Engineer: The target is large ribosomal subunit protein uL24 from Similichlamydia: MSAKWIRVGDLVRILSGKDKGKTGKVLARKGLRVVVEGMNKKTKHVKKSGPEGKGSILSIESPVHISNVSLCFEDGSLLKLRVREHVSGTKELIWTNVSGEVQVFRTIRKARVVTV

The starting design is a 94-residue minibinder: DEIEVNGKKYSVEVSSDEDEFEKSRKKYKERGYDVKEYEVKGKKDKKAYLLRFEKDGKISWMFLLRDGDDPIVERLKNLSLRQVLIILILLFDF

Here is the predicted structure of the unmutated complex.
Amino acid sequence: MSAKWIRVGDLVRILSGKDKGKTGKVLARKGLRVVVEGMNKKTKHVKKSGPEGKGSILSIESPVHISNVSLCFEDGSLLKLRVREHVSGTKELIWTNVSGEVQVFRTIRKARVVTV
Amino acid sequence: DEIEVNGKKYSVEVSSDEDEFEKSRKKYKERGYDVKEYEVKGKKDKKAYLLRFEKDGKISWMFLLRDGDDPIVERLKNLSLRQVLIILILLFDF
């Protein structure tokens, strides 16, 4: 379920469809849908209003479902993330590198206030 | 609903204040803003009218979305045209 941790700005790899295997940064997200830079482009017709306004066609990324993307490293290899929770209540997304060392990808919850 | 764009989270509130949209164009122009207007066609006969206000390097947007009889009006800040269109597509299936 690592897909639920995807945020705007994260690098993802497309897992299915015509863009399969490509990578891009997440531009926007709502719920279970994400917009990924360069992926799933559709055309929109835009007209600038006013005297002699010009029509143009823009190619705009459309959303894909998060089940079709996965967090990845810059080389496109997939991140395998798990959650680590500290006694303070801090939650972290962590992964294990090739040397067996635990790395923090992101803190997803700050520690609770435990002092007065 | 909450959406994240450009590293910031937005809570989008739906409004039907069409008169505020029309008044804002005149008001901002009188206050010295650069005002640009766009019309964008979406899916299933949806239309969006966009106002882009710029002054002192700061950009804000206002859009009016027509989806049938119920207009939607919203304000957004510090976004490009592409980012506004992505929001319309993502939030309203535009």

Where do they meet?

Analyst: Binder strand 3 pairs with the target's backbone from His45 to Ser49, and strand 1 touches target Arg29. Binder helix 2 covers target Val35, Leu58, Ile60 and Pro63, hydrophobic residues in a site rich in lysine and arginine. All structures and outcomes here are computed, and none has been measured.

Engineer: What's the binding verdict on changing binder Ile3 to Val and Leu85 to Ile?

Analyst: Favorable: stronger predicted binding, so this mutant becomes the parent sequence. Ile3 only grazes target Arg29, whereas the smaller Val3 packs against target Lys30. Position 85 keeps its contact with target Ile60, though binder Ile89 loses its own. Either change could supply the gain.

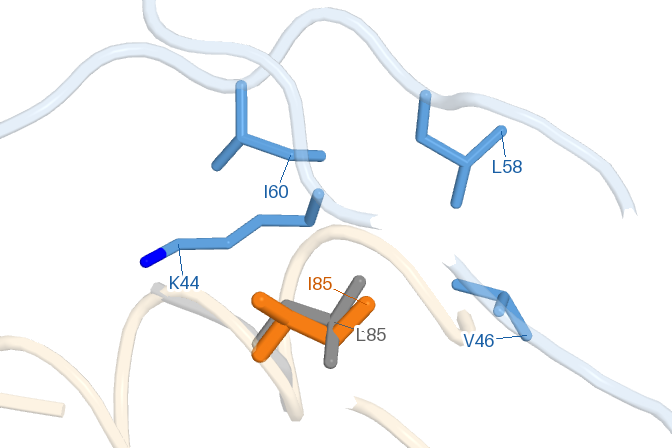
Leu85 to Ile near target Leu58 and Ile60, with the old side chain gray, the new one orange and target residues blue. Here and below, any dashes link polar atoms that lie close in one sampled model; only those that persist from model to model count as bonds in the text.

Engineer: How does Glu4 to Asp with Val5 to Met fare against the parent sequence?

Analyst: It fares better in the prediction, and both changes carry forward. Asp4 gives up packing on target Val8 but keeps the backbone hydrogen bond to Arg29. Met5 rests on target Ala28, which valine hardly reaches, so its extra length may be what helps.

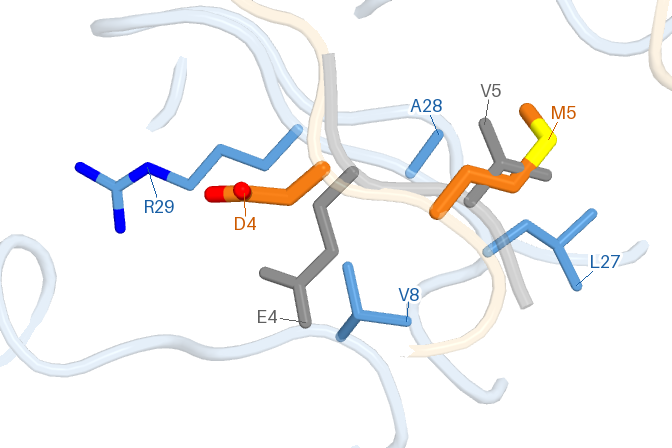
Glu4 to Asp and Val5 to Met beside target Val8, Ala28 and Arg29.

Engineer: Is the mutant with Tyr38 to Glu, Arg82 to Gln, Ile86 to Met and Phe94 to Thr an improvement or a regression?

Analyst: A large predicted regression, with no reliable placement on the target. In the parent sequence, Tyr38 lies against target Val46 and Lys48, Arg82 forms a salt bridge with Glu61, Ile86 touches Val35, and Phe94's backbone bonds to Lys44. Losing the ring or the positive charge could be costly, but neither is tested alone.

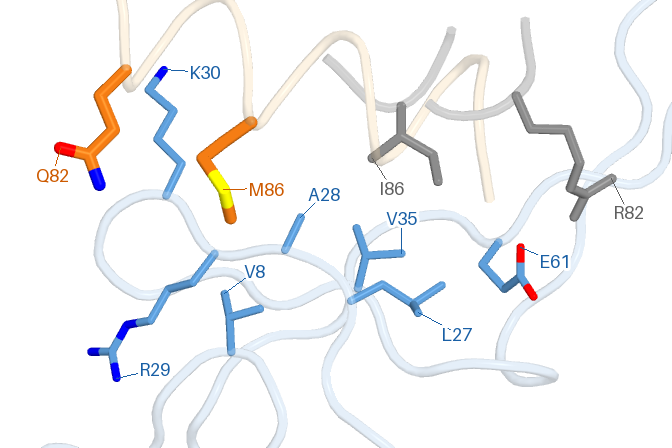
Arg82 to Gln and Ile86 to Met, overlaid on the earlier pose near target Val35 and Glu61.

Engineer: What's the verdict on Glu2 to Phe and Glu37 to Asn?

Analyst: Unfavorable: much weaker predicted binding. Phe2 only skims target Arg29, while Asn37 keeps the backbone bond to target Ser49 and adds packing there. Elsewhere, binder Val3 leaves target Lys30, and the backbone bonds from Asp4 to Arg29 and Leu90 to Lys30 disappear. Removing acidic residues beside a basic target may contribute.

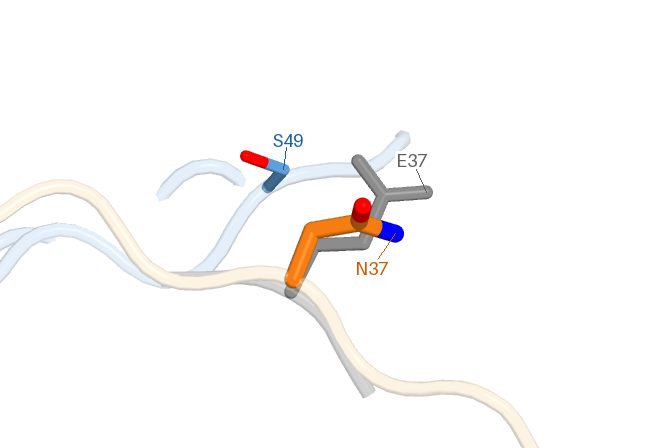
Glu37 to Asn next to target Ser49.

Engineer: How does Lys41 to Glu with Leu91 to Phe fare?

Analyst: About equally in the model, so the parent sequence stays. Position 41 bonds to target His45 through its backbone, which may explain why a charge reversal is tolerated. Phe91 packs on target Lys30 as leucine does. Binder Leu90 loses its Ala28 contact and Lys30 bond, and binder Asp93 its salt bridge to Arg33, at no evident net cost.

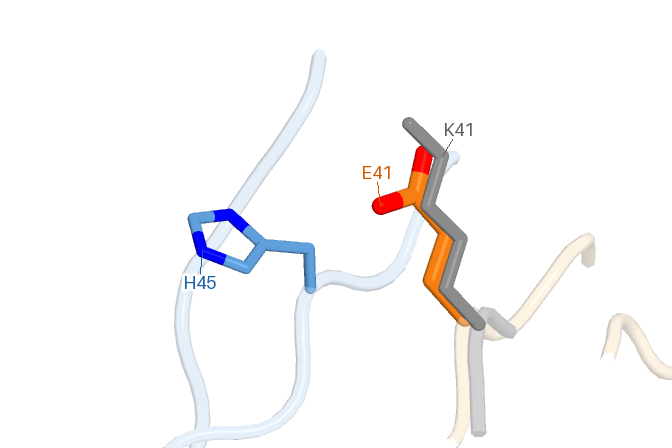
Lys41 to Glu beside target His45.

Engineer: Improvement or regression for Val3 to Ala, Met5 to Phe, Glu39 to Gln and Ile85 to Ser?

Analyst: A large computed regression, and the docking becomes uncertain. Gln39 cannot keep glutamate's salt bridge to target Lys47. Ala3 and Ser85 offer less hydrophobic surface to target Lys30 and Ile60, and Phe5 puts a rigid ring where methionine meets Ala28. Any of these could matter.

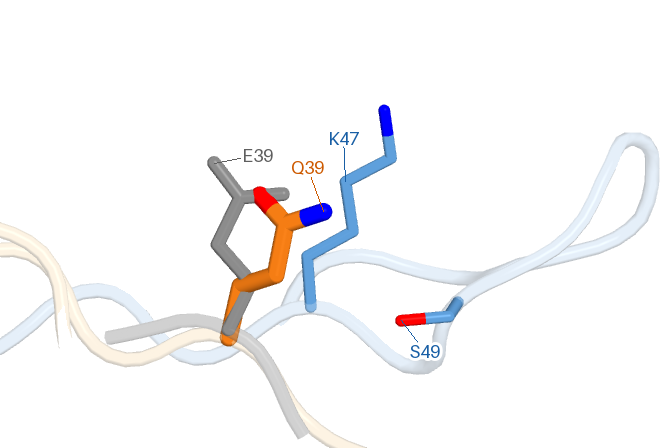
Glu39 to Gln near target Lys47 and Ser49.

Engineer: What's the verdict on Lys41 to Arg and Ile86 to Thr?

Analyst: Indifferent: no real change in predicted binding, and neither is kept. Arg41 adds packing and a further hydrogen bond with target His45. Thr86, branched like isoleucine but more polar, still touches target Val35. Extra contacts need not bring a gain, though opposing effects could cancel.

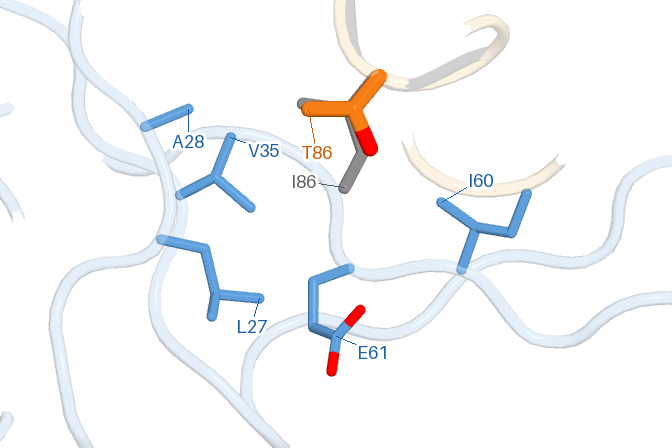
Ile86 to Thr among target Ala28, Val35 and Ile60.

Engineer: How does Leu81 to Val with Ile85 to Met fare?

Analyst: It is predicted to fare far worse, with no trustworthy binding arrangement. The original helix residues pack on target Leu58 and Ile60 respectively. Valine is shorter and methionine is unbranched and flexible, so this patch may need a particular shape as well as hydrophobicity.

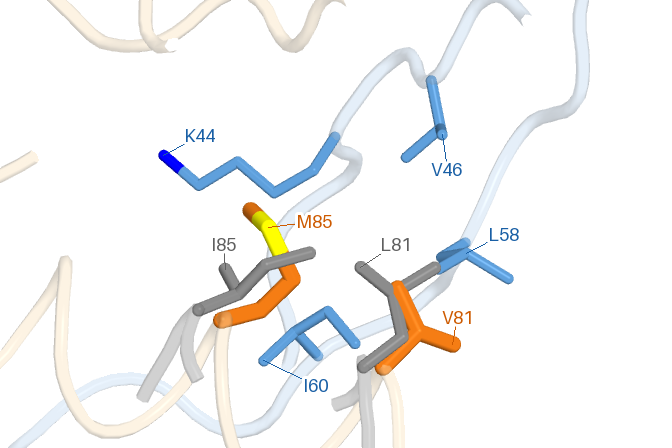
Leu81 to Val and Ile85 to Met facing target Leu58 and Ile60.

Engineer: Are Met5 to Arg, Glu39 to Phe, Lys41 to Tyr and Arg82 to Phe together an improvement or a regression?

Analyst: A large predicted regression, leaving the binder without a convincing position. Phenylalanines cannot make the salt bridges from binder 39 to target Lys47 or from binder 82 to target Glu61. Arg5 brings charge to the Ala28 contact, and Tyr41 a ring beside target His45. Their separate costs are unknown.

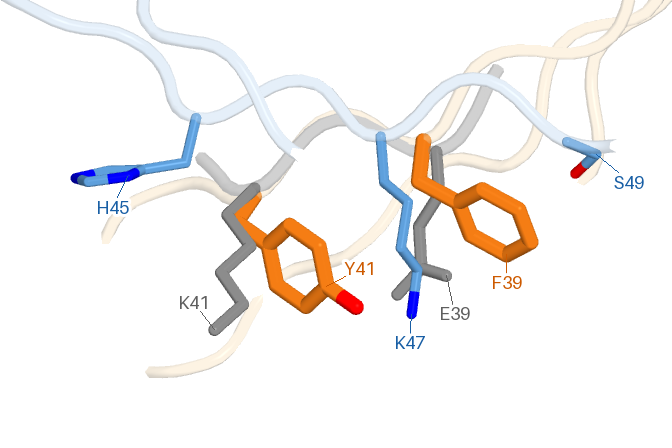
Glu39 to Phe and Lys41 to Tyr, superimposed on the earlier pose near target His45 and Lys47.

Engineer: What's the verdict on Glu22 to Lys, Lys41 to Glu, Glu74 to Asn and Leu91 to Phe?

Analyst: Favorable: stronger predicted binding, and all four enter the parent sequence. Glu41 packs on target His45 besides bonding to its backbone, and Phe91 stays on Lys30. That pair made no difference earlier, which points to the additions at 22, in helix 1, and 74, in strand 6. Neither touches the target consistently, so the contacts leave the gain unexplained.

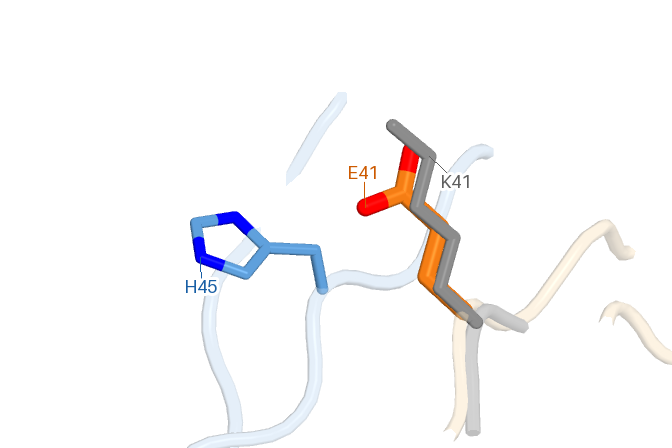
Lys41 to Glu alongside target His45.

Engineer: How does Asp93 to Ser with Phe94 to Asn fare?

Analyst: It fares worse in the prediction. In the binder's tail, Ser93 gains a hydrogen bond to target Arg33, which aspartate only brushes. However, position 94 loses its backbone bond to target Lys44, and binder Leu81 comes off Leu58. The new bond apparently cannot compensate.

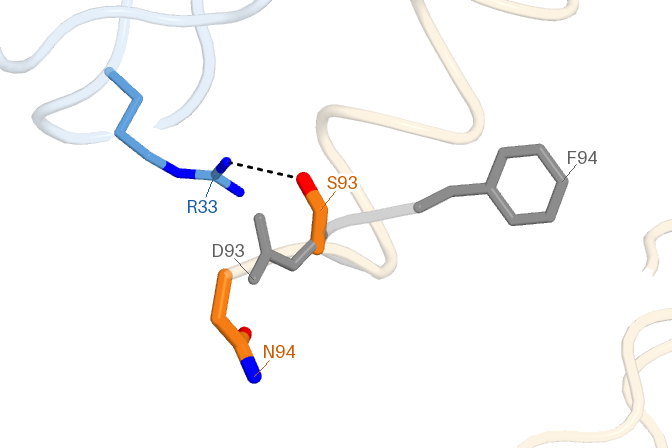
Asp93 to Ser and Phe94 to Asn near target Arg33, with the old binder laid onto the new pose.

Engineer: Is Val3 to Met with Leu90 to Met an improvement or a regression?

Analyst: Neither; its predicted binding is on par, and the parent sequence stands. Met3 still packs on target Lys30. Met90 keeps leucine's contacts with target Lys30, Val35 and Pro63 and extends to Arg29 and Arg33. Both positions seem to accept a flexible hydrophobic chain.

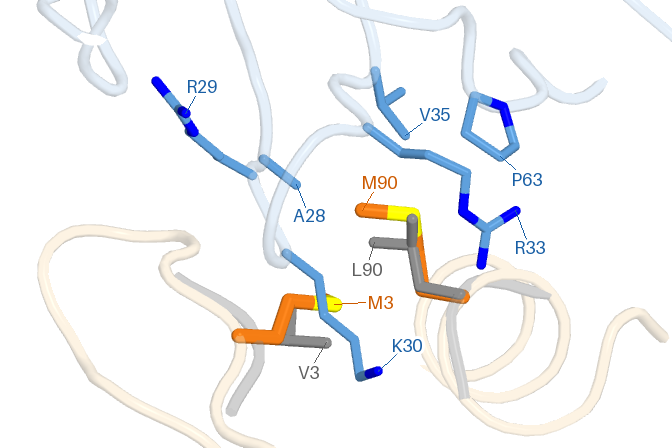
Val3 to Met and Leu90 to Met around target Lys30, Val35 and Pro63.

Engineer: What's the verdict on Asp4 to Glu, Asn6 to Glu, Gly32 to Pro and Tyr38 to Ile?

Analyst: Unfavorable: much weaker modelled binding. Glu4 regains target Val8, Glu6 makes only glancing contact, and Pro32 sits away from the interface. Ile38 scarcely meets target Val46 and loses Lys48. The missing ring is a plausible cause, though proline could also strain the binder's loop.

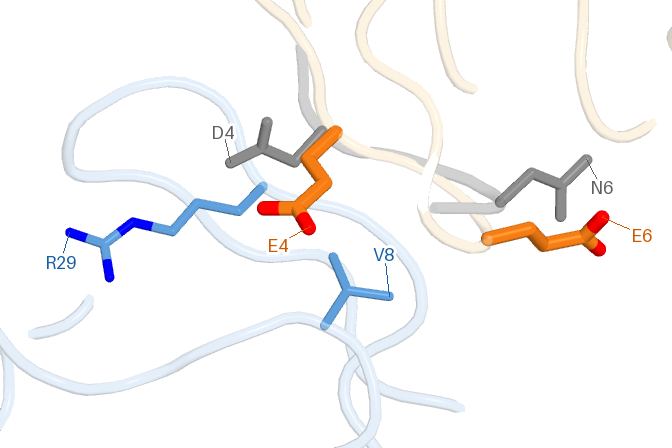
Asp4 to Glu and Asn6 to Glu near target Val8 and Arg29.

Engineer: How does the mutant with Val3 to Lys, Asp4 to Tyr, Tyr38 to Gln and Val40 to Tyr fare?

Analyst: Far worse, by prediction. Lys3 leaves the like-charged target Lys30, and Tyr4 trades the Arg29 backbone bond for packing on Val8. Gln38 keeps target Val46 but loses Lys48, while Tyr40 shifts from Val46 to Lys44. Bonds to target His45, Ser59 and Lys44 also vanish, suggesting a broadly disturbed fit.

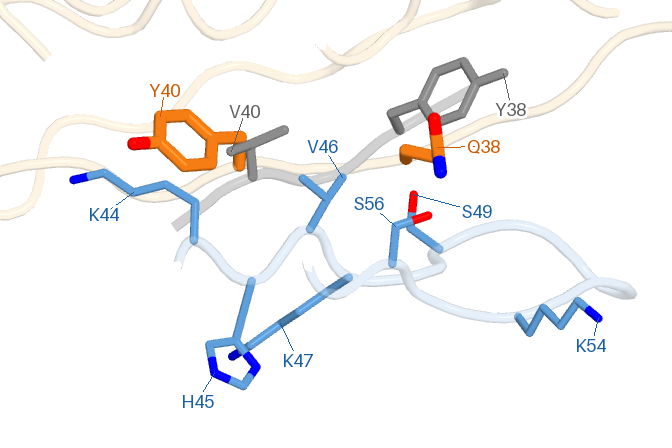
Tyr38 to Gln and Val40 to Tyr near target Lys44, His45 and Val46.

Engineer: Improvement or regression for Tyr38 to Gln with Leu90 to Asn?

Analyst: A large predicted regression, with no dependable model of the complex. Polar amides replace both the ring against target Val46 and Lys48 and the leucine against Val35 and Pro63. That probably weakens packing in both the strand and the helix.

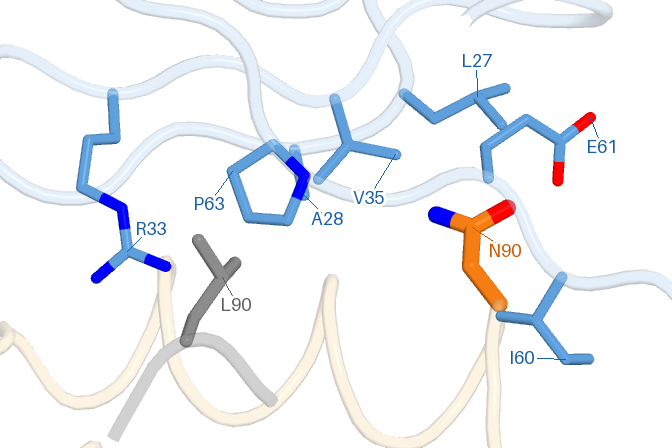
Leu90 to Asn, placed on the earlier pose near target Val35 and Pro63.

Engineer: What's the verdict on Tyr38 to Leu, Glu39 to Asp, Arg82 to Lys and Ile86 to Leu?

Analyst: Unfavorable: much weaker predicted binding. Leu38 and Asp39 lose steady contact with the target. Lys82 still packs on target Ile60 but lacks arginine's Glu61 salt bridge and bond to the Ser59 backbone. Leu86 moves from target Val35 to Ile60. Keeping charge or hydrophobicity seems insufficient when shape and reach change.

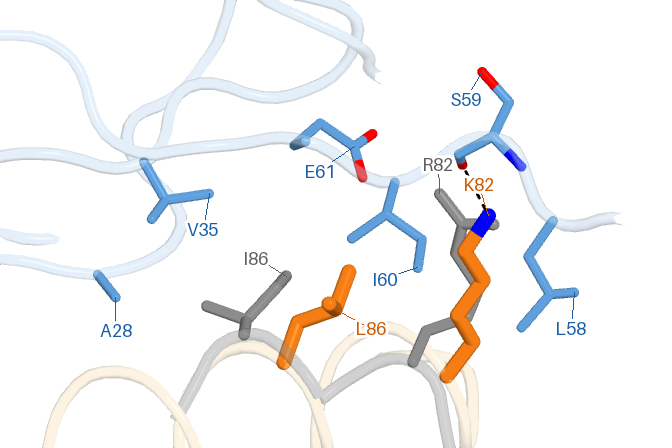
Arg82 to Lys and Ile86 to Leu near target Val35, Ile60 and Glu61.

Engineer: Which design comes out best overall?

Analyst: The parent sequence carrying Val3, Asp4, Met5, Lys22, Glu41, Asn74, Ile85 and Phe91. It has a confidently modelled interface and is predicted to bind far better than the start.

Its sequence is: DEVDMNGKKYSVEVSSDEDEFKKSRKKYKERGYDVKEYEVEGKKDKKAYLLRFEKDGKISWMFLLRDGDDPIVNRLKNLSLRQVIIILILFFDF

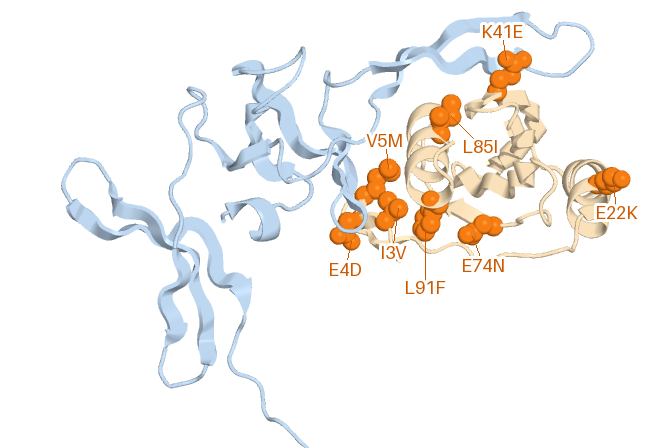
The whole final complex, with the target pale blue, the binder pale orange and side chains that differ from the start as orange spheres.

Engineer: What does this target want from a binder?

Analyst: The predictions favor backbone pairing from binder 37, 39 and 41 to target Ser49, Lys47 and His45, with Glu39 retained, Tyr38 against Val46 and Lys48, and Val40 against Val46. Position 41 accepts lysine, arginine or glutamate.

On the helix, they favor Leu81 on target Leu58, Ile85 on Ile60, isoleucine or threonine at 86 on Val35, and Ile89 plus leucine or methionine at 90 around Pro63. Arg82 supplies the salt bridge to target Glu61. At the edges, they favor hydrophobic residues at 3, 5 and 91 against target Ala28 and Lys30, and backbone bonds from Asp4 to Arg29 and Phe94 to Lys44.

They argue against shrinking the helix's hydrophobic face or putting serine or asparagine into it. Every mutant replacing Tyr38, Glu39 or Arg82 is also predicted to bind far worse, though always alongside other changes, so their individual importance remains an inference.